# Designing a nanobody against a resolvase/invertase-type recombinase domain

The starting design is a 117-residue nanobody that lays its CDR3 along a strand of its target, a resolvase/invertase-type recombinase catalytic domain-containing protein. Every structure and effect here is computed, and none rests on a binding measurement.

Target sequence: MEGCIMERNERKPLRVAVYCRLARADGENIVLDAQREKLRVYAKEQGYAIVAEITEISSGLSLNRPGIRELCGLAHRRAMDAVLTVNLSRLGRNTGDVLHLVGKLKKQRVTIHTLQGNPLPAYRQIVRAMGHIKE

Starting nanobody, numbered sequentially rather than by an antibody scheme: QVQLQESGGGLVQAGGSLRLSCAASGSLDSDTKLGWYRQAPGKQRELVAVISSEGIDYADSVKGRFTISRDNAKNTVYLQMDSLRPEDTAVYYCNAEMKGEVLVSYWGQGTQVTVSS

This is the structural model for those sequences.
Amino acid sequence: MEGCIMERNERKPLRVAVYCRLARADGENIVLDAQREKLRVYAKEQGYAIVAEITEISSGLSLNRPGIRELCGLAHRRAMDAVLTVNLSRLGRNTGDVLHLVGKLKKQRVTIHTLQGNPLPAYRQIVRAMGHIKE
Amino acid sequence: QVQLQESGGGLVQAGGSLRLSCAASGSLDSDTKLGWYRQAPGKQRELVAVISSEGIDYADSVKGRFTISRDNAKNTVYLQMDSLRPEDTAVYYCNAEMKGEVLVSYWGQGTQVTVSS
């Protein structure tokens, strides 16, 4: 737990970009607003500094979309330390694509934080299992 | 693509004045909604003032005492705070809300305002 303790003692908060997504626009104001509010509450509890909040309506089937481009832009400019989202599926519906994005962001020293713990090991396991299932 | 940096906070006696500035790096268009929010210890962040193409709006608690303004040439938004009270003590945050292909809201890191009696 060295990294977590060191971050809490570092005198300055992690800078986070909040990312919210819904696949369809039906009834979305309430649901999308609820995502954002949950993330704001979590960021306050963790002592994170929110530098940006990105919300979009998108199926999530492609990483080539405006919300992801904005996240990558923030990372390139060194404007954030982490992405905060409810779960990894908010970033995309294709598990392999999400792992690729996570790796790309990690190269720029940007981590992914979710409300439901760290799902990356399970995501990697699913991708490996899918690779063993041919046809 | 916008970074916001607040300045102008500090310690001031009740009845005094402060002027906060928020400089934006990056492009702001006329449709960008700019605002000031504040957060006192143990409280939720609350709206103070907002300026947009639709006009200016203030929280009831600051109306008549605070004035928001925008200098498009300097890419800067200001909050003039007069007749300050101890209950105005908080961290003040600048916010820019932009509608484009997505809805993006940018926040500054905040500037502390402390009003002593």

Binder residues L103, S105 and W107 form backbone hydrogen bonds with target T55, E53 and V51, like an extra strand joining a sheet. Beside them, binder V102 and V104 pack against the target. Each variant is built on the best design so far, the incumbent, and compared with it. Swaps always name binder residues.

## E101R + L103F + Y106E

In CDR3, E101 touches target P66 and forms a salt bridge with R69, L103 pairs with T55, and Y106 rests on A52 while hydrogen-bonding to E70. What happens when all three change?

The variant is predicted to bind far worse and has no reliable pose. Charge repulsion may contribute, since arginine would face target R69 and glutamate would face E70.

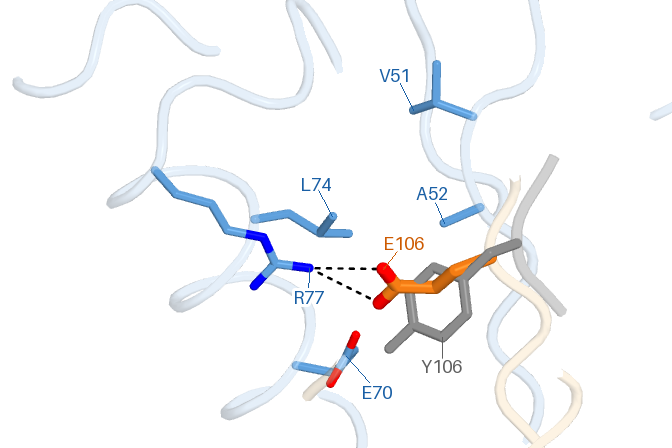
Y106E near target A52, E70 and L74, with the old side chain gray, the new one orange and target residues blue. These views use one predicted model apiece and draw its polar contacts as dashes; the discussion ignores those that don't recur across predictions.

## E101F + L103I

How do hydrophobic swaps fare at E101, the partner of target R69, and L103, which bonds to T55?

Predicted binding is far worse, and the placement becomes uncertain. Phenylalanine cannot pair with arginine's charge as glutamate does, though either swap could be responsible.

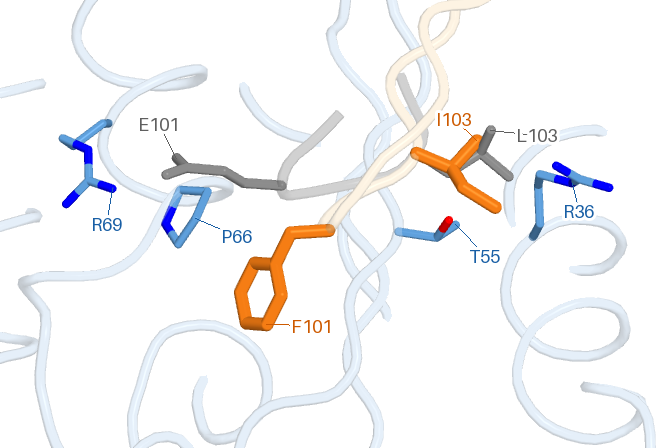
E101F + L103I beside target T55, P66 and R69.

## E101Y

Can tyrosine alone stand in for E101 against target P66 and R69?

This variant is predicted to bind far worse, with no dependable pose. A bulky, neutral ring apparently suits this site less than glutamate does.

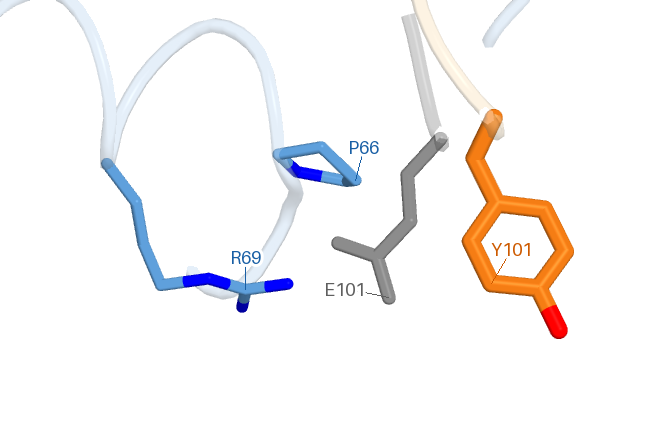
E101Y beside target P66 and R69.

## E101W + V102R + L103V

V102 packs against target E56 and P66, between E101 by R69 and L103 on T55. What does rewriting this stretch do?

Modelled binding is far worse and no clear pose emerges. Another ring at 101 may be enough to explain it, leaving the other swaps untested individually.

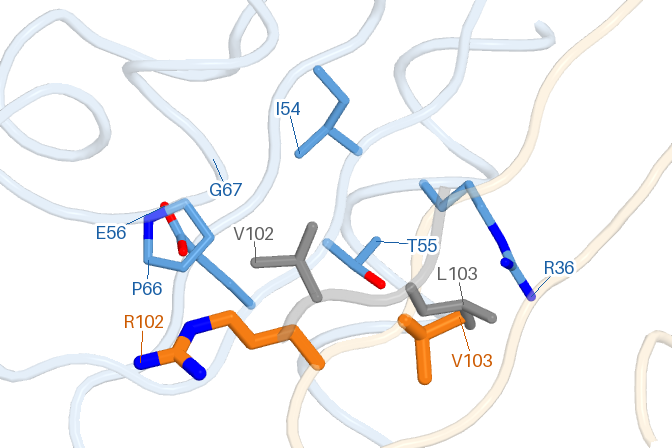
V102R + L103V near target T55, E56 and P66.

## E101G + L103W + Y106S

What if E101 and Y106, partners of target R69 and E70, shrink while L103 grows beside T55?

The variant is predicted to bind worse, and its position is unresolved. Losing the side chains that reach R69 and E70 is a plausible cause.

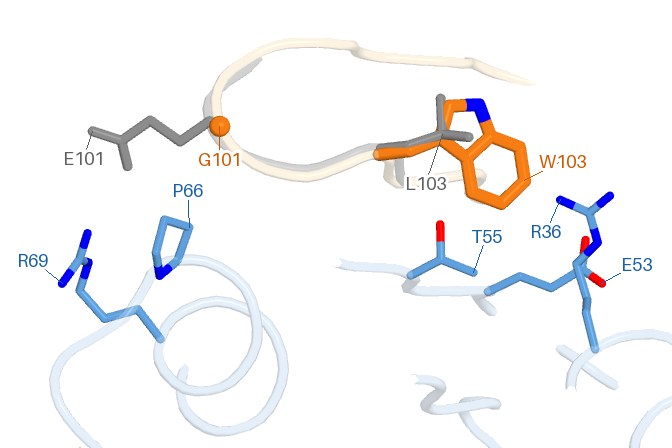
E101G + L103W near target T55, P66 and R69.

## E101Y + L103E + Y106G

Suppose E101, by target R69, becomes tyrosine, L103 on T55 turns acidic, and Y106 gives up the ring that touches A52. What follows?

Binding is expected to be far worse, with no trustworthy pose. E101Y is already costly alone, so little can be inferred about its companions.

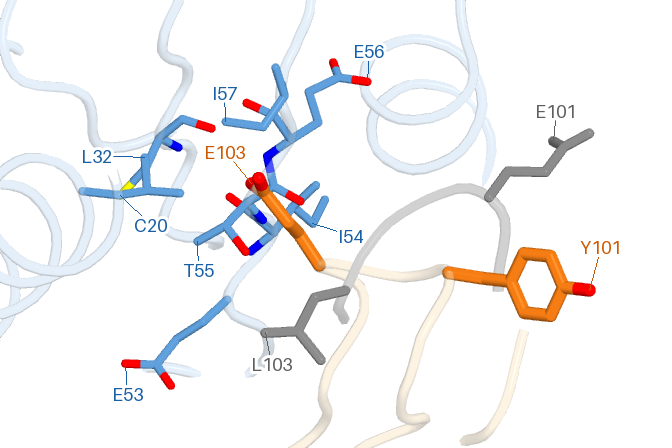
E101Y + L103E with the designs superimposed, showing target E53, T55 and E56.

## M98R

CDR3 residue M98 has no lasting contact with the target. What does arginine do here?

Predicted binding is about the same, so the starting design remains the incumbent. R98 forms a salt bridge with target E70, and binder Q1 picks up target G73. The cost of stripping water from exposed charges may offset the new pair.

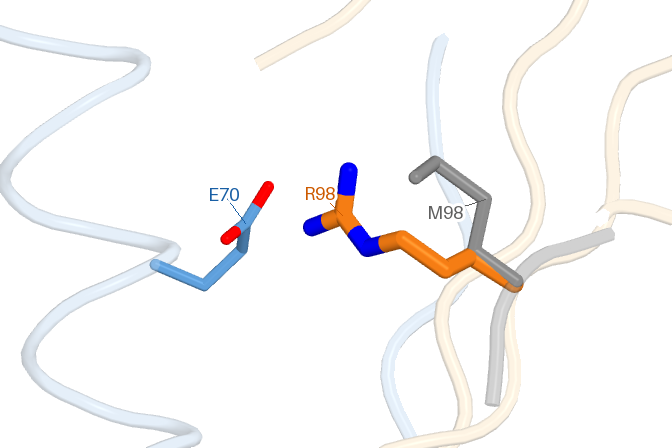
M98R beside target E70.

## V102F + L103I

V102 lies on target E56 and P66, and L103 bonds to T55. How do a ring and a β-branched side chain compare?

The variant is predicted to bind better and becomes the incumbent. F102 additionally reaches target I54, G67 and E70, while I103 keeps the backbone bond. Broader packing and isoleucine's preference for strands could both help. Binder V104 loses target E70, and the E101–R69 salt bridge disappears, so that bridge is not indispensable.

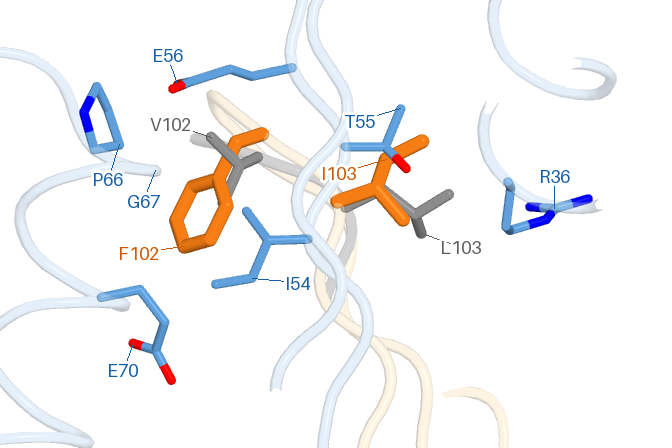
V102F + L103I against target I54, T55, E56, P66, G67 and E70.

## K33Q

K33, in CDR1, does not steadily touch the target. Does its charge matter?

The variant is predicted to bind worse. Q33 makes no steady contact either, so the contacts offer no explanation.

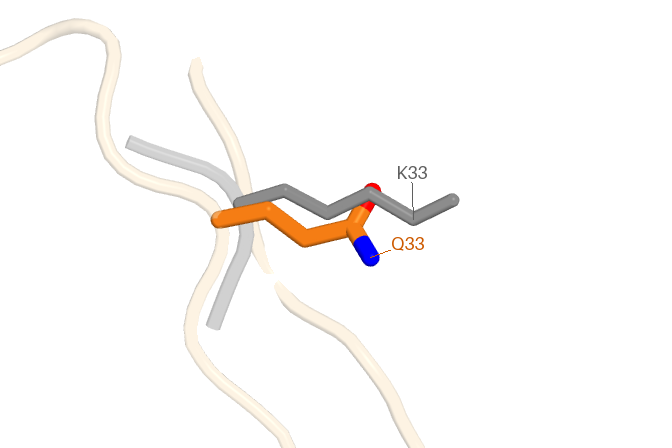
K33Q, with no target residue close enough to draw.

## I103R + S105P

I103 and S105 bond through their backbones to target T55 and E53. What happens with arginine and proline?

Predicted binding is far worse, and the pose is unreliable. Proline lacks a backbone NH and restricts the chain's shape, so it probably disrupts strand pairing, although arginine may contribute.

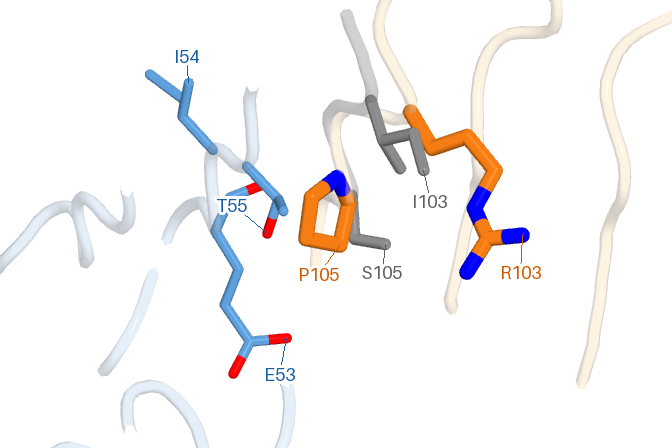
I103R + S105P with the designs superimposed, beside target E53, I54 and T55.

## F102L + I103L

F102 spans target I54, E56, P66, G67 and E70, and I103 pairs with T55. How does leucine serve at both positions?

This variant is predicted to bind worse. L102 loses only E70, and L103 retains the backbone bond. Reduced packing or the loss of β-branching at 103 might account for it.

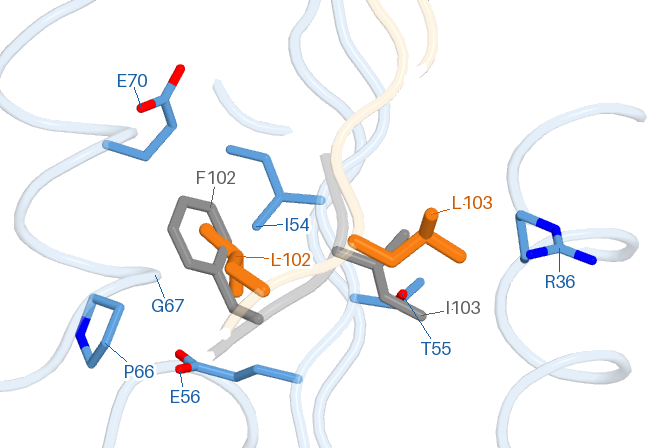
F102L + I103L near target I54, T55, P66 and E70.

## F102L + S105K + Y106H

What if F102 over target P66, S105 on E53 and Y106 by A52 and E70 change together?

Modelled binding is far worse, with no settled pose. Histidine may be too short to reproduce tyrosine's bond to E70, but the swaps cannot be separated.

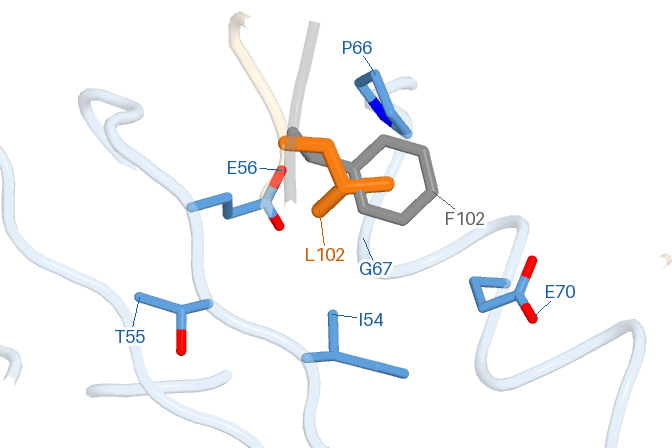
F102L near target I54, E56, P66 and E70.

## S105R + Y106F

S105 pairs with target E53, and Y106 hydrogen-bonds to E70. What comes of adding a positive charge and removing the tyrosine hydroxyl?

The variant is predicted to bind far worse and cannot be placed with confidence. Phenylalanine cannot supply that hydrogen bond, and arginine may be repelled by nearby target R36.

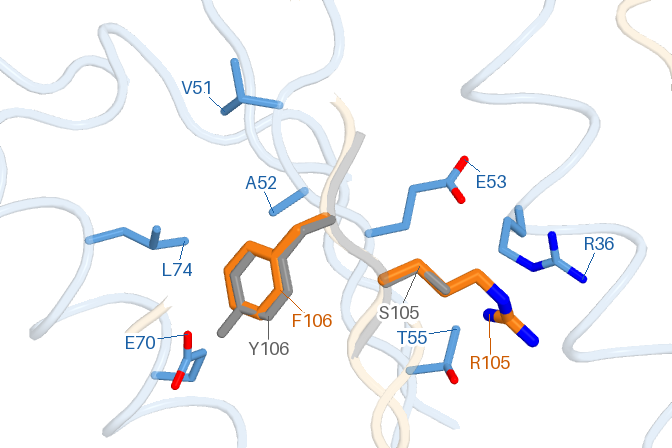
S105R + Y106F near target R36, A52, E53 and E70.

## S105Y

S105 holds target E53 through its backbone. What does a tyrosine side chain change?

Predicted binding is far worse. Yet Y105 keeps the backbone bond, packs on target R36 and E53, and hydrogen-bonds to R36, while binder I103 and W107 add contacts with T55 and V51. These gains do not explain the result, and more contacts need not mean a better design.

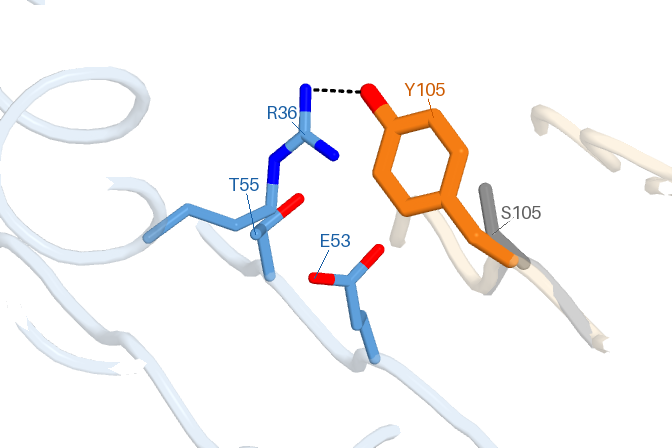
S105Y beside target R36, E53 and T55.

## S105H

How does histidine, a smaller ring, fare in place of S105 opposite target E53?

This variant is predicted to bind far worse. The backbone bond survives, and the contacts reveal no cause.

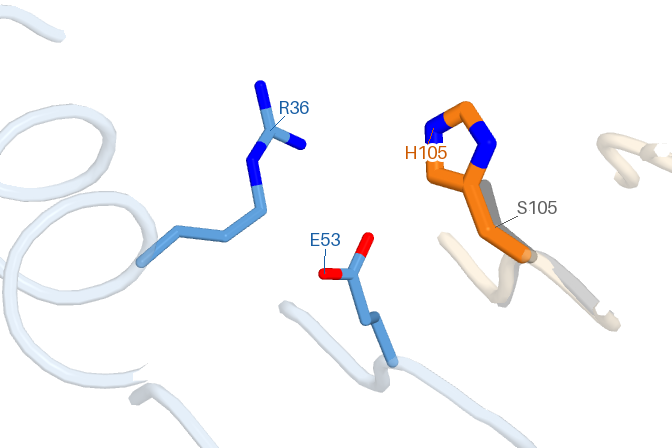
S105H beside target R36 and E53.

## M98R + F102I + S105H

M98 has no steady partner, F102 covers the patch around target P66, and S105 pairs with E53. What do these swaps do together?

The variant is predicted to bind better and takes over as incumbent. R98 forms a salt bridge with target E70, I102 keeps E56, P66 and G67, and H105 retains the backbone bond. Binder V104 regains target E70, while Y106 leaves A52.

Alone, M98R is neutral in the starting design and S105H is harmful alongside F102. Perhaps the smaller I102 leaves room around E70 for R98 and V104, but no single swap can be credited.

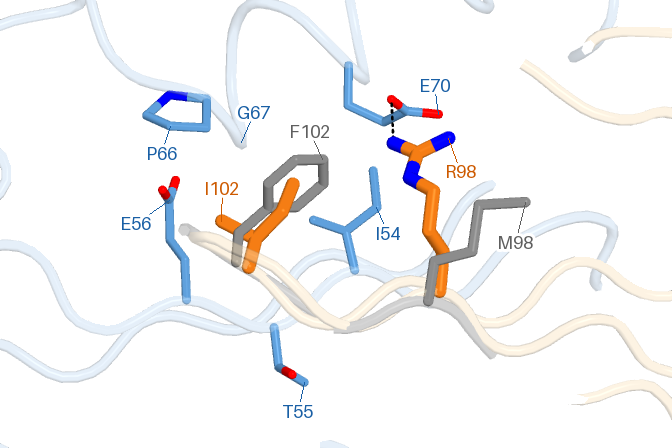
M98R + F102I near target E56, P66, G67 and E70.

## D31I

D31, in CDR1, has no steady target contact. What does a hydrophobic replacement do?

Predicted binding is better, and this variant becomes the incumbent. I31 has no steady contact either, but framework Q44 now touches target E37 and I102 loses G67. The effect seems indirect, perhaps through loop shape or the nanobody's tilt.

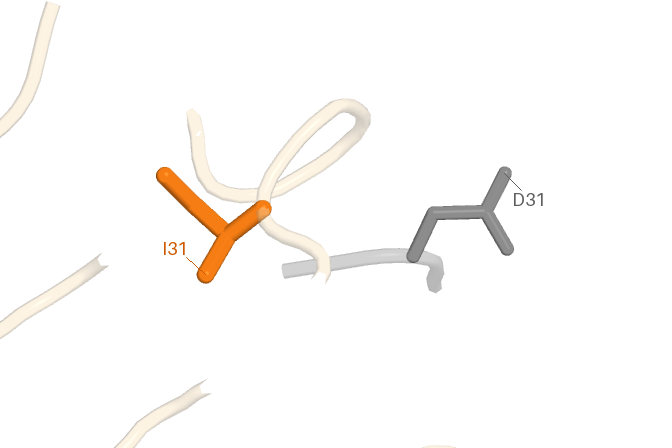
D31I with the designs superimposed and no target residue close enough to draw.

## The resulting design

The best design carries D31I + M98R + V102I + L103I + S105H. It is predicted to bind far better than the start, with a confidently modelled interface.

Final sequence: QVQLQESGGGLVQAGGSLRLSCAASGSLDSITKLGWYRQAPGKQRELVAVISSEGIDYADSVKGRFTISRDNAKNTVYLQMDSLRPEDTAVYYCNAERKGEIIVHYWGQGTQVTVSS

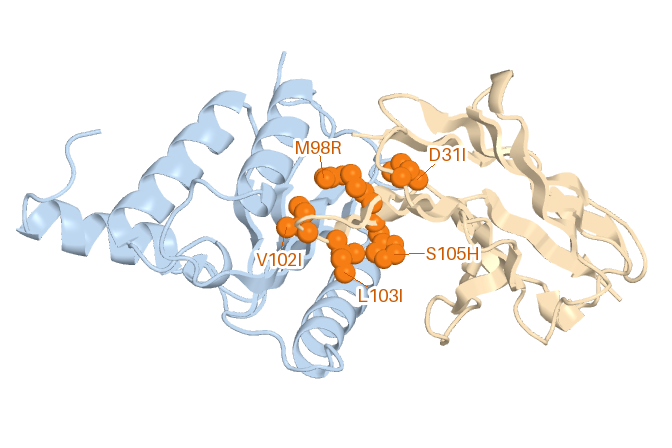
The whole complex, with the target pale blue, the binder pale orange and side chains that differ from the start as orange spheres.

## What this target wants from a binder

The predictions favor a strand that pairs binder 103, 105 and 107 with target T55, E53 and V51. They favor hydrophobic side chains along it: isoleucine or phenylalanine at 102 over target E56 and P66, isoleucine at 103, valine at 104 on I54, and tryptophan at 107 on I50 and E53.

Target E70 is a hub, taking a hydrogen bond from binder Y106 and a salt bridge from R98. Framework Q1 and Q44 extend the interface to target R77 and E37. In CDR1, the predictions prefer I31 and K33 despite their lack of steady contacts.

They argue against replacing E101, especially with a ring, and against replacing Y106, though that position only ever changes alongside others. At 105, proline is best avoided and lone aromatic swaps fare poorly. Histidine is favored there only in combination with R98 and I102.